# Minibinder design against ribosomal protein bS6

The target is bacterial small ribosomal subunit protein bS6.

Target sequence: MLLARTRGKFHRKEDTSMRTYELTIIVGPNVDEDGVNQVVENLTNFVQANNGEVASTDMWGRRTLAYPINKHREGTYVLFNLNLDPGVLVELERNLKLSERIIRYLLLVKEDS

Starting binder: SREEEFEILKKRLKKVLKNLTGYGFSDEVAEKMADEMLKRMPESARDPDKSGHELYLEMSDELFEEVYDKIVNQ

Here is the predicted structure of the unmutated complex.
Amino acid sequence: MLLARTRGKFHRKEDTSMRTYELTIIVGPNVDEDGVNQVVENLTNFVQANNGEVASTDMWGRRTLAYPINKHREGTYVLFNLNLDPGVLVELERNLKLSERIIRYLLLVKEDS
Amino acid sequence: SREEEFEILKKRLKKVLKNLTGYGFSDEVAEKMADEMLKRMPESARDPDKSGHELYLEMSDELFEEVYDKIVNQ
């Protein structure tokens, strides 16, 4: 979209592309509360290290799944509201996919008003 | 009523589908996908207290792909 912006560097790093995202993760059922808290902490650290913000964390708890995910019929749901540069999403999703404890995730962009 | 509950769940799931990163579904496509997904879901998945997030996340990959192929890959 901003390809019409040429190679000028003025305000390029200040052209914030921060967006609000909703991230929901499902943590595997064999992960206890301390393990879930560690997953949340690791994700929060990643976001902060990339100059983002975790605006909220909502622990929905253990739930029964309508379909098995990797033979698991339960999982622990955690919902995050994130403020993050869209350019970070590729690495965020890579980290989520590589996490053995996270069996599924959903990343949504929130509409601007 | 059951019809009202279906419509509520459809709106929730449609909103999720429209906001997925990487797809860019139109309003019409997202609505058709949500409708078809709900019709194919087991009864236990159509709980009126479920959020759109739960509806989407608890759907099998196979269900998503079948509906995507039907509605999008025509």
């Amino acid at each position: 979209m901003l390809l019409a912006r040429t190679r000028g560097k003025f305000h390029r790093k200040e052209d914030t592309s921060m967006r609000t995202y909703e991230l929901t993760i499902i943590v595997g059922p064999n992960v206890d509360e301390d393990g879930v808290n560690q997953v949340v902490e690791n994700l929060t650290n990643f976001v902060q290290a990339n100059n983002g913000e975790v605006a909220s964390t909502d622990m929905w708890g253990r739930r029964t799944l309508a379909y098995p995910i990797n033979k698991h019929r339960e999982g622990t749901y955690v919902l995050f509201n994130l403020n993050l540069d869209p350019g970070v999403l590729v690495e965020l999703e890579r980290n989520l996919k590589l996490s053995e404890r996270i069996i599924r995730y959903l990343l949504l962009v929130k509409e601007d008003s | 009523s059951r019809e009202e509950e279906f419509e509520i769940l459809k709106k929730r799931l449609k909103k999720v589908l429209k906001n997925l990163t990487g797809y860019g579904f139109s309003d019409e496509v997202a609505e058709k996908m949500a409708d078809e997904m709900l019709k194919r879901m087991p009864e236990s998945a159509r709980d009126p207290d479920k959020s759109g997030h739960e509806l989407y996340l608890e759907m099998s990959d196979e269900l998503f792909e079948e509906v995507y192929d039907k509605i999008v890959n025509q």

Every structure and binding outcome here is computed, not measured in an experiment.

## Variant 1

With glutamate in place of binder Thr21 and His53, and leucine in place of Tyr56, predicted binding strength persists about unchanged. Loop residue Glu21 gains a backbone hydrogen bond to target Leu107 and reaches Leu89, while Leu56 still meets target Leu106. However, Glu53 loses the hydrogen bond to target Glu22, and the new glutamates approach target Glu93 and Glu22, so repulsion may offset the gains. The starting binder remains the parent.

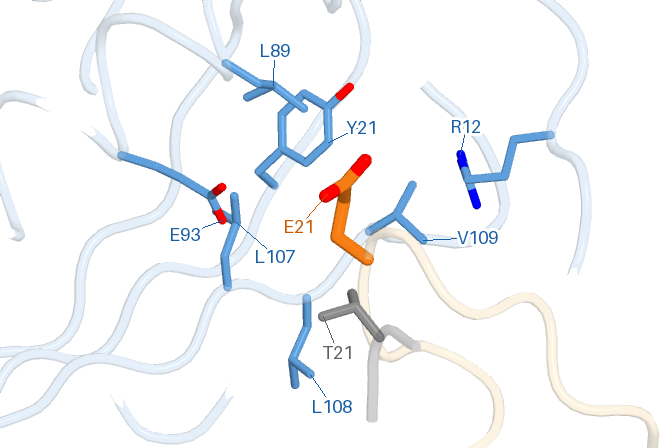
Glutamate (orange) in place of binder Thr21 (gray), with target residues including Leu89, Glu93 and Leu107 in blue. In every panel, a dashed line is a polar contact in that particular model; the discussion ignores those that don't recur across predictions.

## Variant 2

The binder is altered by leucine in place of Arg40, glutamine in place of Glu54 and arginine in place of Met59. Its modelled grip stays much as it was, in a different pose. Position 54, in helix 3, gives up target Trp60 and a salt bridge to Arg63, and loop position 59 loses its backbone hydrogen bond to target Arg104. These losses leave the level outcome unexplained. The parent is kept.

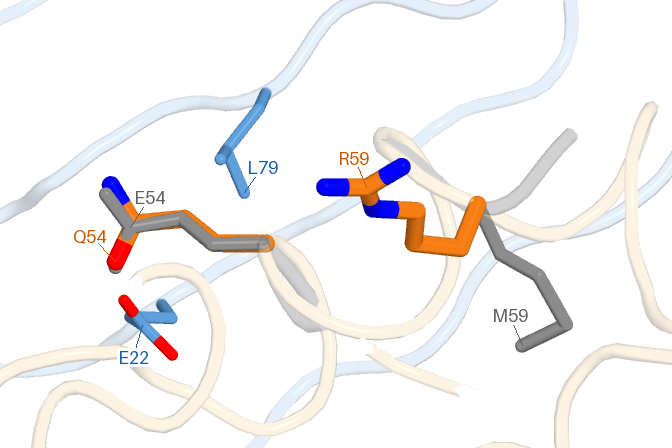
Glutamine and arginine in place of binder Glu54 and Met59, with target Glu22 and Leu79 and the parent superposed on the new pose.

## Variant 3

With isoleucine in place of binder Lys50 and phenylalanine in place of Glu58, predicted binding seems weaker than for the parent, which stays. No reliable pose emerges. In the parent, Lys50 only grazes target Ala66, whereas Glu58 in helix 3 hydrogen-bonds to target Tyr77. Phenylalanine cannot make that bond, which may be the greater loss.

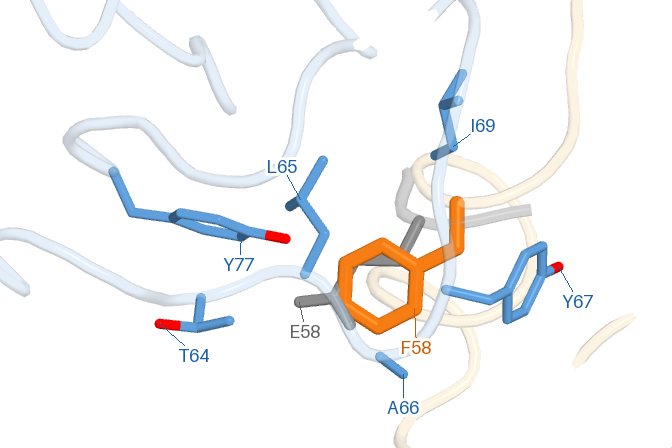
Phenylalanine in place of binder Glu58, with target Leu65, Tyr67 and Tyr77.

## Variant 4

The computed effect of glutamine in place of binder Glu54, phenylalanine in place of Tyr56 and proline in place of Ser60 is an improvement. Gln54 trades the salt bridge to target Arg63 for contact with Tyr77, while keeping Trp60. Phe56 and Pro60 still meet target Leu106 and Tyr67 respectively, and proline may stiffen its loop. Binder Lys50 also gains a hydrogen bond to the backbone of target Thr64. No single mutation can be credited, and all three carry forward.

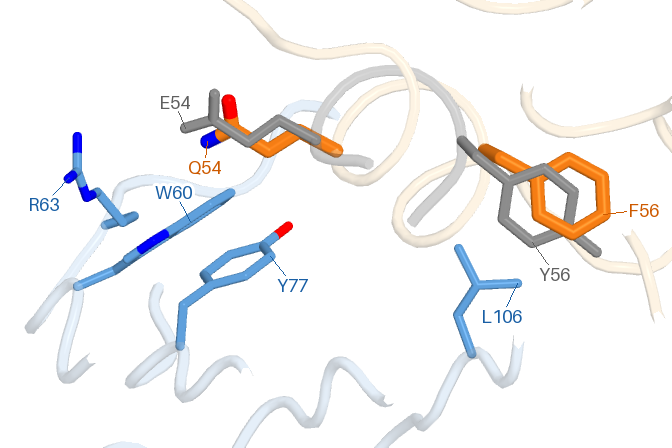
Glutamine and phenylalanine in place of binder Glu54 and Tyr56, with target Trp60, Arg63, Tyr77 and Leu106.

## Variant 5

The form with isoleucine in place of binder Leu20 and glutamate in place of Thr21 is predicted to outperform the parent, and replaces it. Ile20 touches target Leu106 as well as Leu108. Glu21 leaves target Tyr21 and Leu108 for Leu89 and Val109, and pairs its backbone with that of Leu107. Together they may seat this loop more snugly along the target's strand.

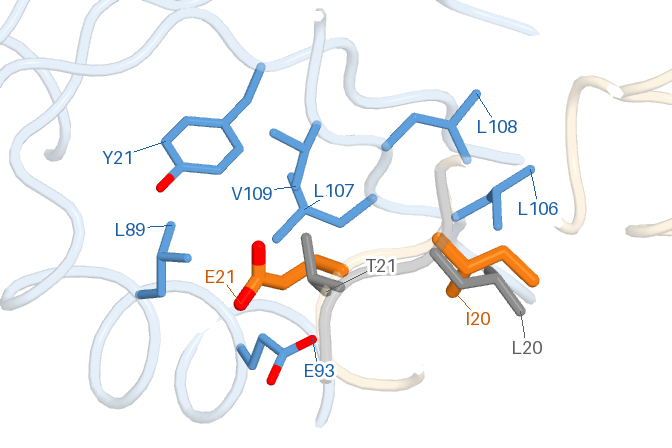
Isoleucine and glutamate in place of binder Leu20 and Thr21, with target Leu89 and Leu106 through Val109.

## Variant 6

Taken together, lysine in place of binder Ile20, tryptophan in place of Glu21 and glutamine in place of Leu57 appear to strongly disfavor predicted binding. The pose is uncertain, and the parent stands. Its Leu57, in helix 3, nestles among target Thr24, Ile26 and Arg104 through Leu106, while Ile20 covers target leucines. Polar replacements probably suit these largely nonpolar contacts poorly.

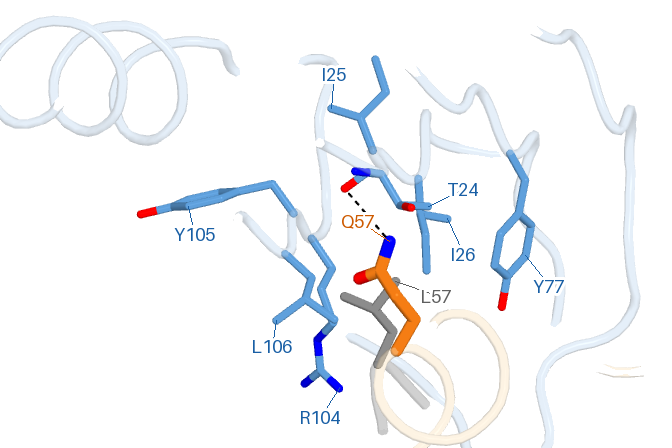
Glutamine in place of binder Leu57, with target Thr24, Ile26 and Leu106.

## Variant 7

For the variant with threonine in place of binder Glu21, glutamate in place of Gln54 and serine in place of Pro60, expected binding strength shrinks sharply. Glu54 regains its salt bridge to target Arg63, and Thr21 hydrogen-bonds to target Glu93 while keeping the backbone pairing. Yet binder Lys50 loses its bond to target Thr64, and binder Asn19 leaves target Leu108. These mixed changes hardly explain so large a drop. The reversions are discarded.

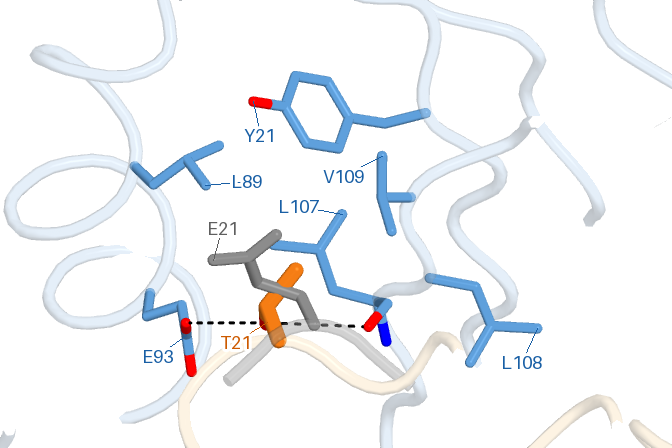
Threonine in place of binder Glu21, with target Tyr21, Glu93 and Leu107.

## Variant 8

The binder takes tryptophan in place of Gln54, glutamine in place of Glu58 and phenylalanine in place of Pro60. Its predicted grip is greatly loosened, with no dependable pose, so the parent remains. The large rings may crowd target Trp60 and Tyr67, and glutamine may disturb the hydrogen bonds from Glu58 to target Tyr77 and the Ala66 backbone.

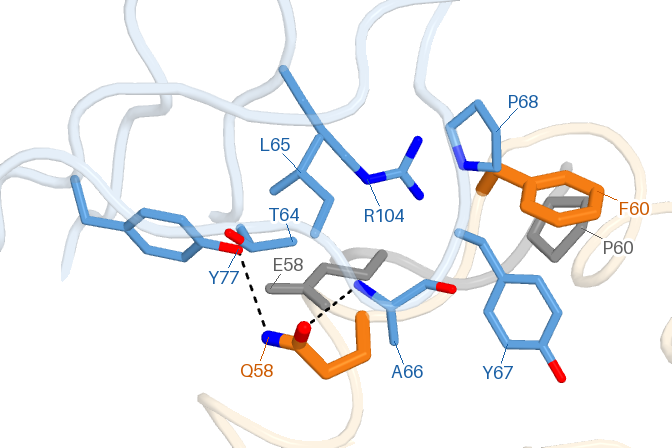
Glutamine and phenylalanine in place of binder Glu58 and Pro60, with target Ala66, Tyr67 and Tyr77.

## Variant 9

With leucine in place of binder Pro42, glutamine in place of His53 and valine in place of Ile71, modelled binding seems stronger than for the parent. Loop residue Leu42 keeps contact with target Tyr67 and adds a backbone hydrogen bond to it, perhaps using the amide hydrogen that proline lacks. Gln53 retains the hydrogen bond to target Glu22 and now leans on Leu106. Position 71, in helix 4, has no lasting target contact either way. This variant becomes the parent.

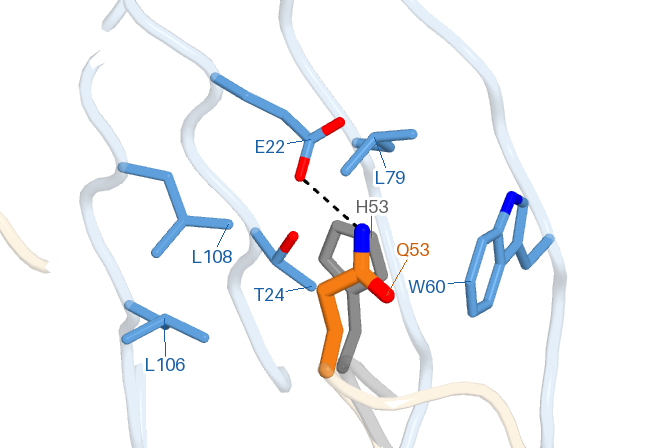
Glutamine in place of binder His53, with target Glu22, Trp60 and Leu106.

## Variant 10

The predicted effect of glutamate in place of binder Gln54, glutamine in place of Glu58 and serine in place of Pro60 is a large reduction in binding. Gln58 bonds to the backbone of target Thr64 instead of to Ala66 and Tyr77, and Ser60 loses target Tyr67. The restored salt bridge from Glu54 to target Arg63 apparently cannot compensate. The parent is unchanged.

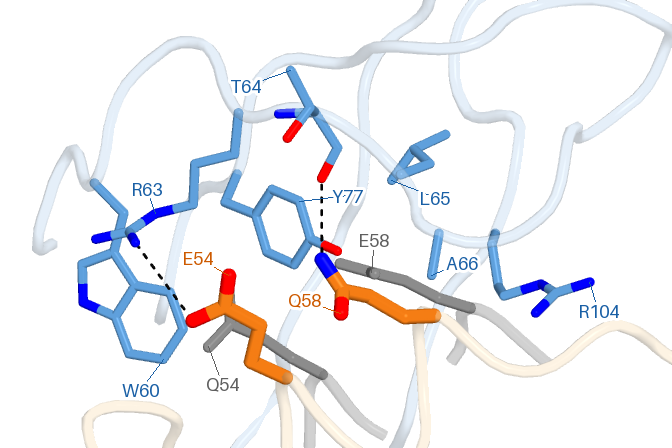
Glutamate and glutamine in place of binder Gln54 and Glu58, with target Arg63, Thr64 and Tyr77.

## Variant 11

The form with asparagine in place of binder Met41 and arginine in place of Leu57 is predicted to perform far worse than the parent, and is dropped. It cannot be placed reliably. Met41 merely brushes target Tyr67, so the likelier cause is a long, charged side chain entering leucine's site beside positively charged target Arg104.

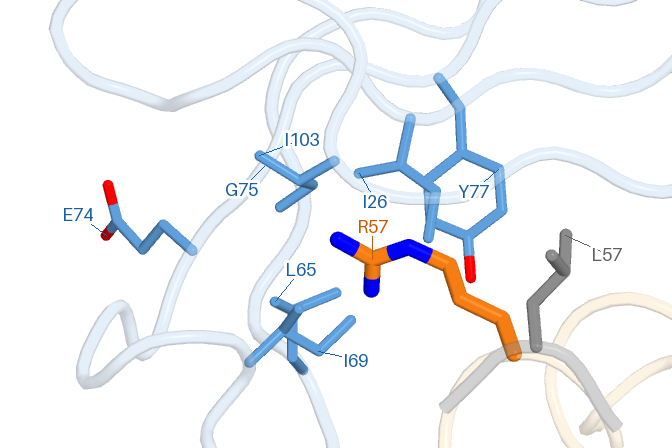
Arginine in place of binder Leu57, superposed on the parent's pose, with target Ile26, Leu65 and Tyr77.

## Variant 12

As a pair, phenylalanine in place of binder Leu57 and tyrosine in place of Glu58 appear to disfavor computed binding heavily. No clear pose results, and neither mutation is kept. Phenylalanine is nonpolar but may be too bulky against the target's strands, while tyrosine is unlikely to reproduce glutamate's hydrogen bonds.

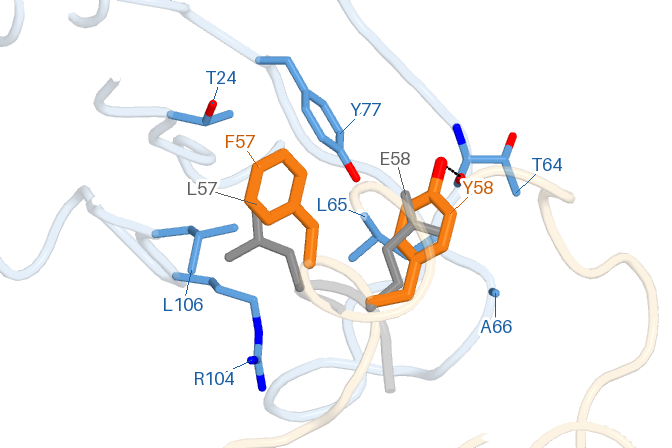
Phenylalanine and tyrosine in place of binder Leu57 and Glu58, with target Thr24, Ala66, Tyr77 and Leu106.

## Variant 13

With serine in place of binder Phe56, aspartate in place of Glu58 and valine in place of Pro60, predicted binding strength falls steeply. The pose is unresolved, and the parent stays. Serine offers little surface to target Leu106, and valine lacks proline's rigidity. Aspartate keeps the charge but may be too short to reach target Ala66 and Tyr77.

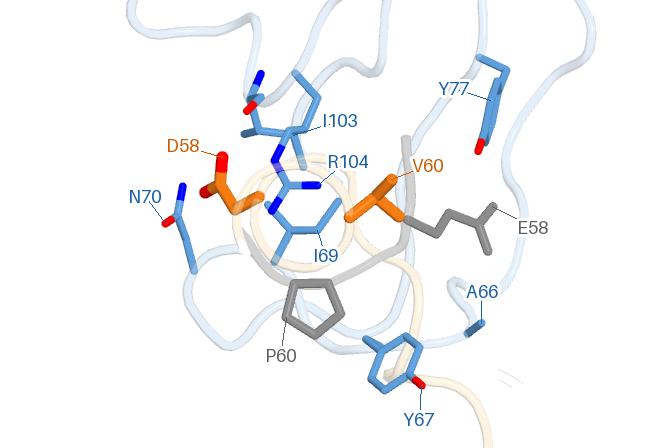
Aspartate and valine in place of binder Glu58 and Pro60, superposed on the parent's pose, with target Ala66, Tyr67 and Tyr77.

## Variant 14

The binder receives serine in place of Lys50, isoleucine in place of Gln54 and valine in place of Leu57. Its expected hold is much loosened, leaving no trustworthy pose. Serine probably cannot reach target Thr64, and valine may underfill leucine's site. The two beta-branched residues could also destabilize helix 3. None carries forward.

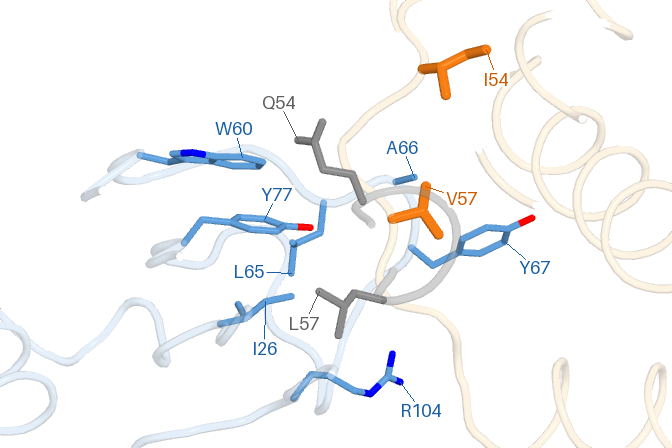
Isoleucine and valine in place of binder Gln54 and Leu57, superposed on the parent's pose, with target Ile26, Trp60 and Tyr77.

## Variant 15

With methionine in place of binder Glu58 and glutamate in place of Asp61, computed binding seems far weaker than for the parent, which is retained. The placement is doubtful. Methionine lacks the hydrogen-bonding carboxylate of Glu58. Asp61, in helix 4, forms a salt bridge with target Arg104, and a longer acid may fit there less well.

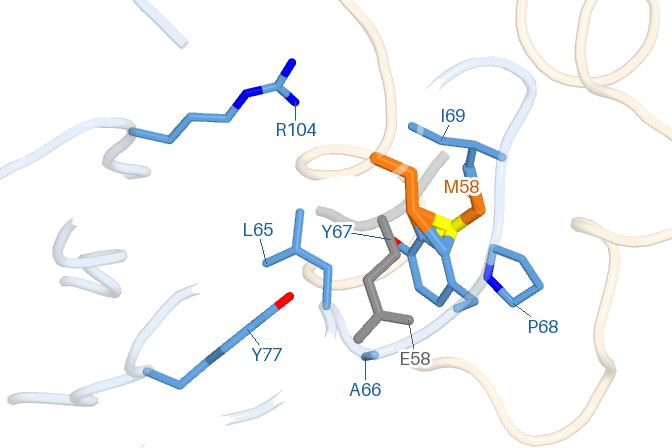
Methionine in place of binder Glu58, with target Leu65, Ala66 and Tyr77.

## Variant 16

The modelled effect of leucine in place of binder Ile20 and phenylalanine in place of Leu42 is a large reduction in binding. Both positions lose steady target contact, binder Glu21 parts from target Leu107, and binder Ala45 leaves target Tyr67. Leu20 sits at the interface in earlier parents, so the bulk of Phe42 is a plausible but unproven cause. The parent stands.

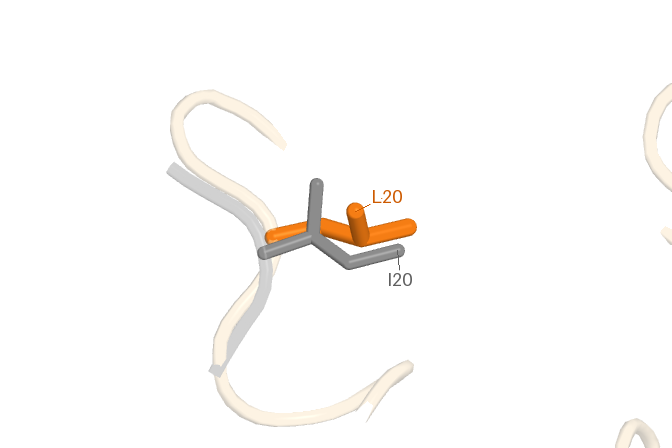
Leucine in place of binder Ile20, with the parent superposed on the new pose and no target residues drawn.

## Variant 17

The form with asparagine in place of binder Ser51, tyrosine in place of Phe56 and methionine in place of Asp61 is predicted to fare far worse than the parent, and is set aside. It has no convincing pose. Ser51 only skims target Trp60, and the starting binder accommodates Tyr56, so suspicion falls on removing the charge that pairs with target Arg104.

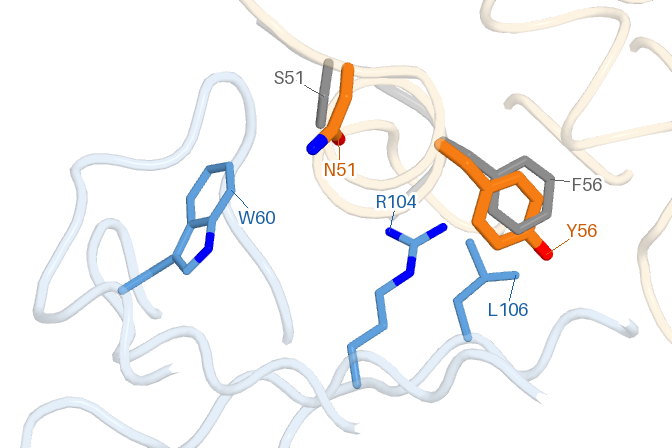
Asparagine and tyrosine in place of binder Ser51 and Phe56, with target Trp60, Arg104 and Leu106.

## What the predictions favor

The best design is variant 9, which includes the mutations of variants 4 and 5. It is predicted to bind far better than the starting binder, and its interface is modelled with confidence.

Final binder: SREEEFEILKKRLKKVLKNIEGYGFSDEVAEKMADEMLKRMLESARDPDKSGQQLFLEMPDELFEEVYDKVVNQ

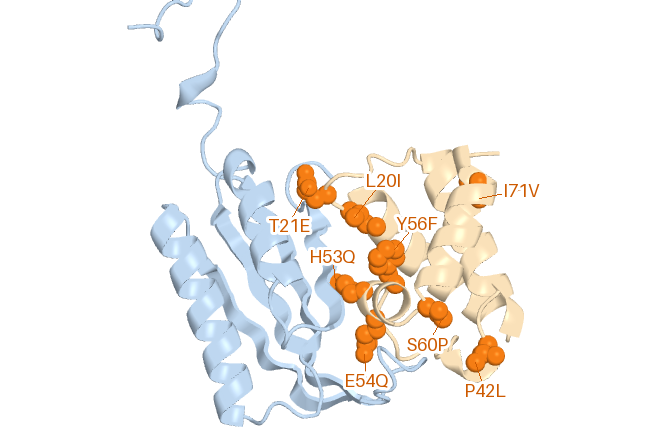
The final complex, with the target pale blue, the binder pale orange and side chains that differ from the start as orange spheres.

Because mutations always come in groups, preferences at single positions are inferences. At the center, the predictions favor binder Leu57 as a medium-sized nonpolar anchor on the target's strands, Glu58 for hydrogen bonds to target Ala66 and Tyr77, and Asp61 as an acid facing target Arg104. Every variant that changes one of these fares worse.

Around them, the models favor nonpolar Ile20 and Phe56 against target Leu106, and backbone pairing from binder Asn19 and Glu21 to target Val109 and Leu107. Neutral glutamines suit position 53, beside target Glu22, and position 54, against target Trp60 and Tyr77. Binder Leu42, Ala45 and Pro60 offer aliphatic surfaces to target Tyr67, while the long Lys50 side chain reaches the backbone of target Thr64.

The predictions argue against polar or resized side chains at binder position 57, removing the acids at 58 and 61, and aromatic rings at 42, 54, 58 or 60. They also give no reason to pursue the salt bridge to target Arg63 at the expense of the surrounding packing and hydrogen bonds.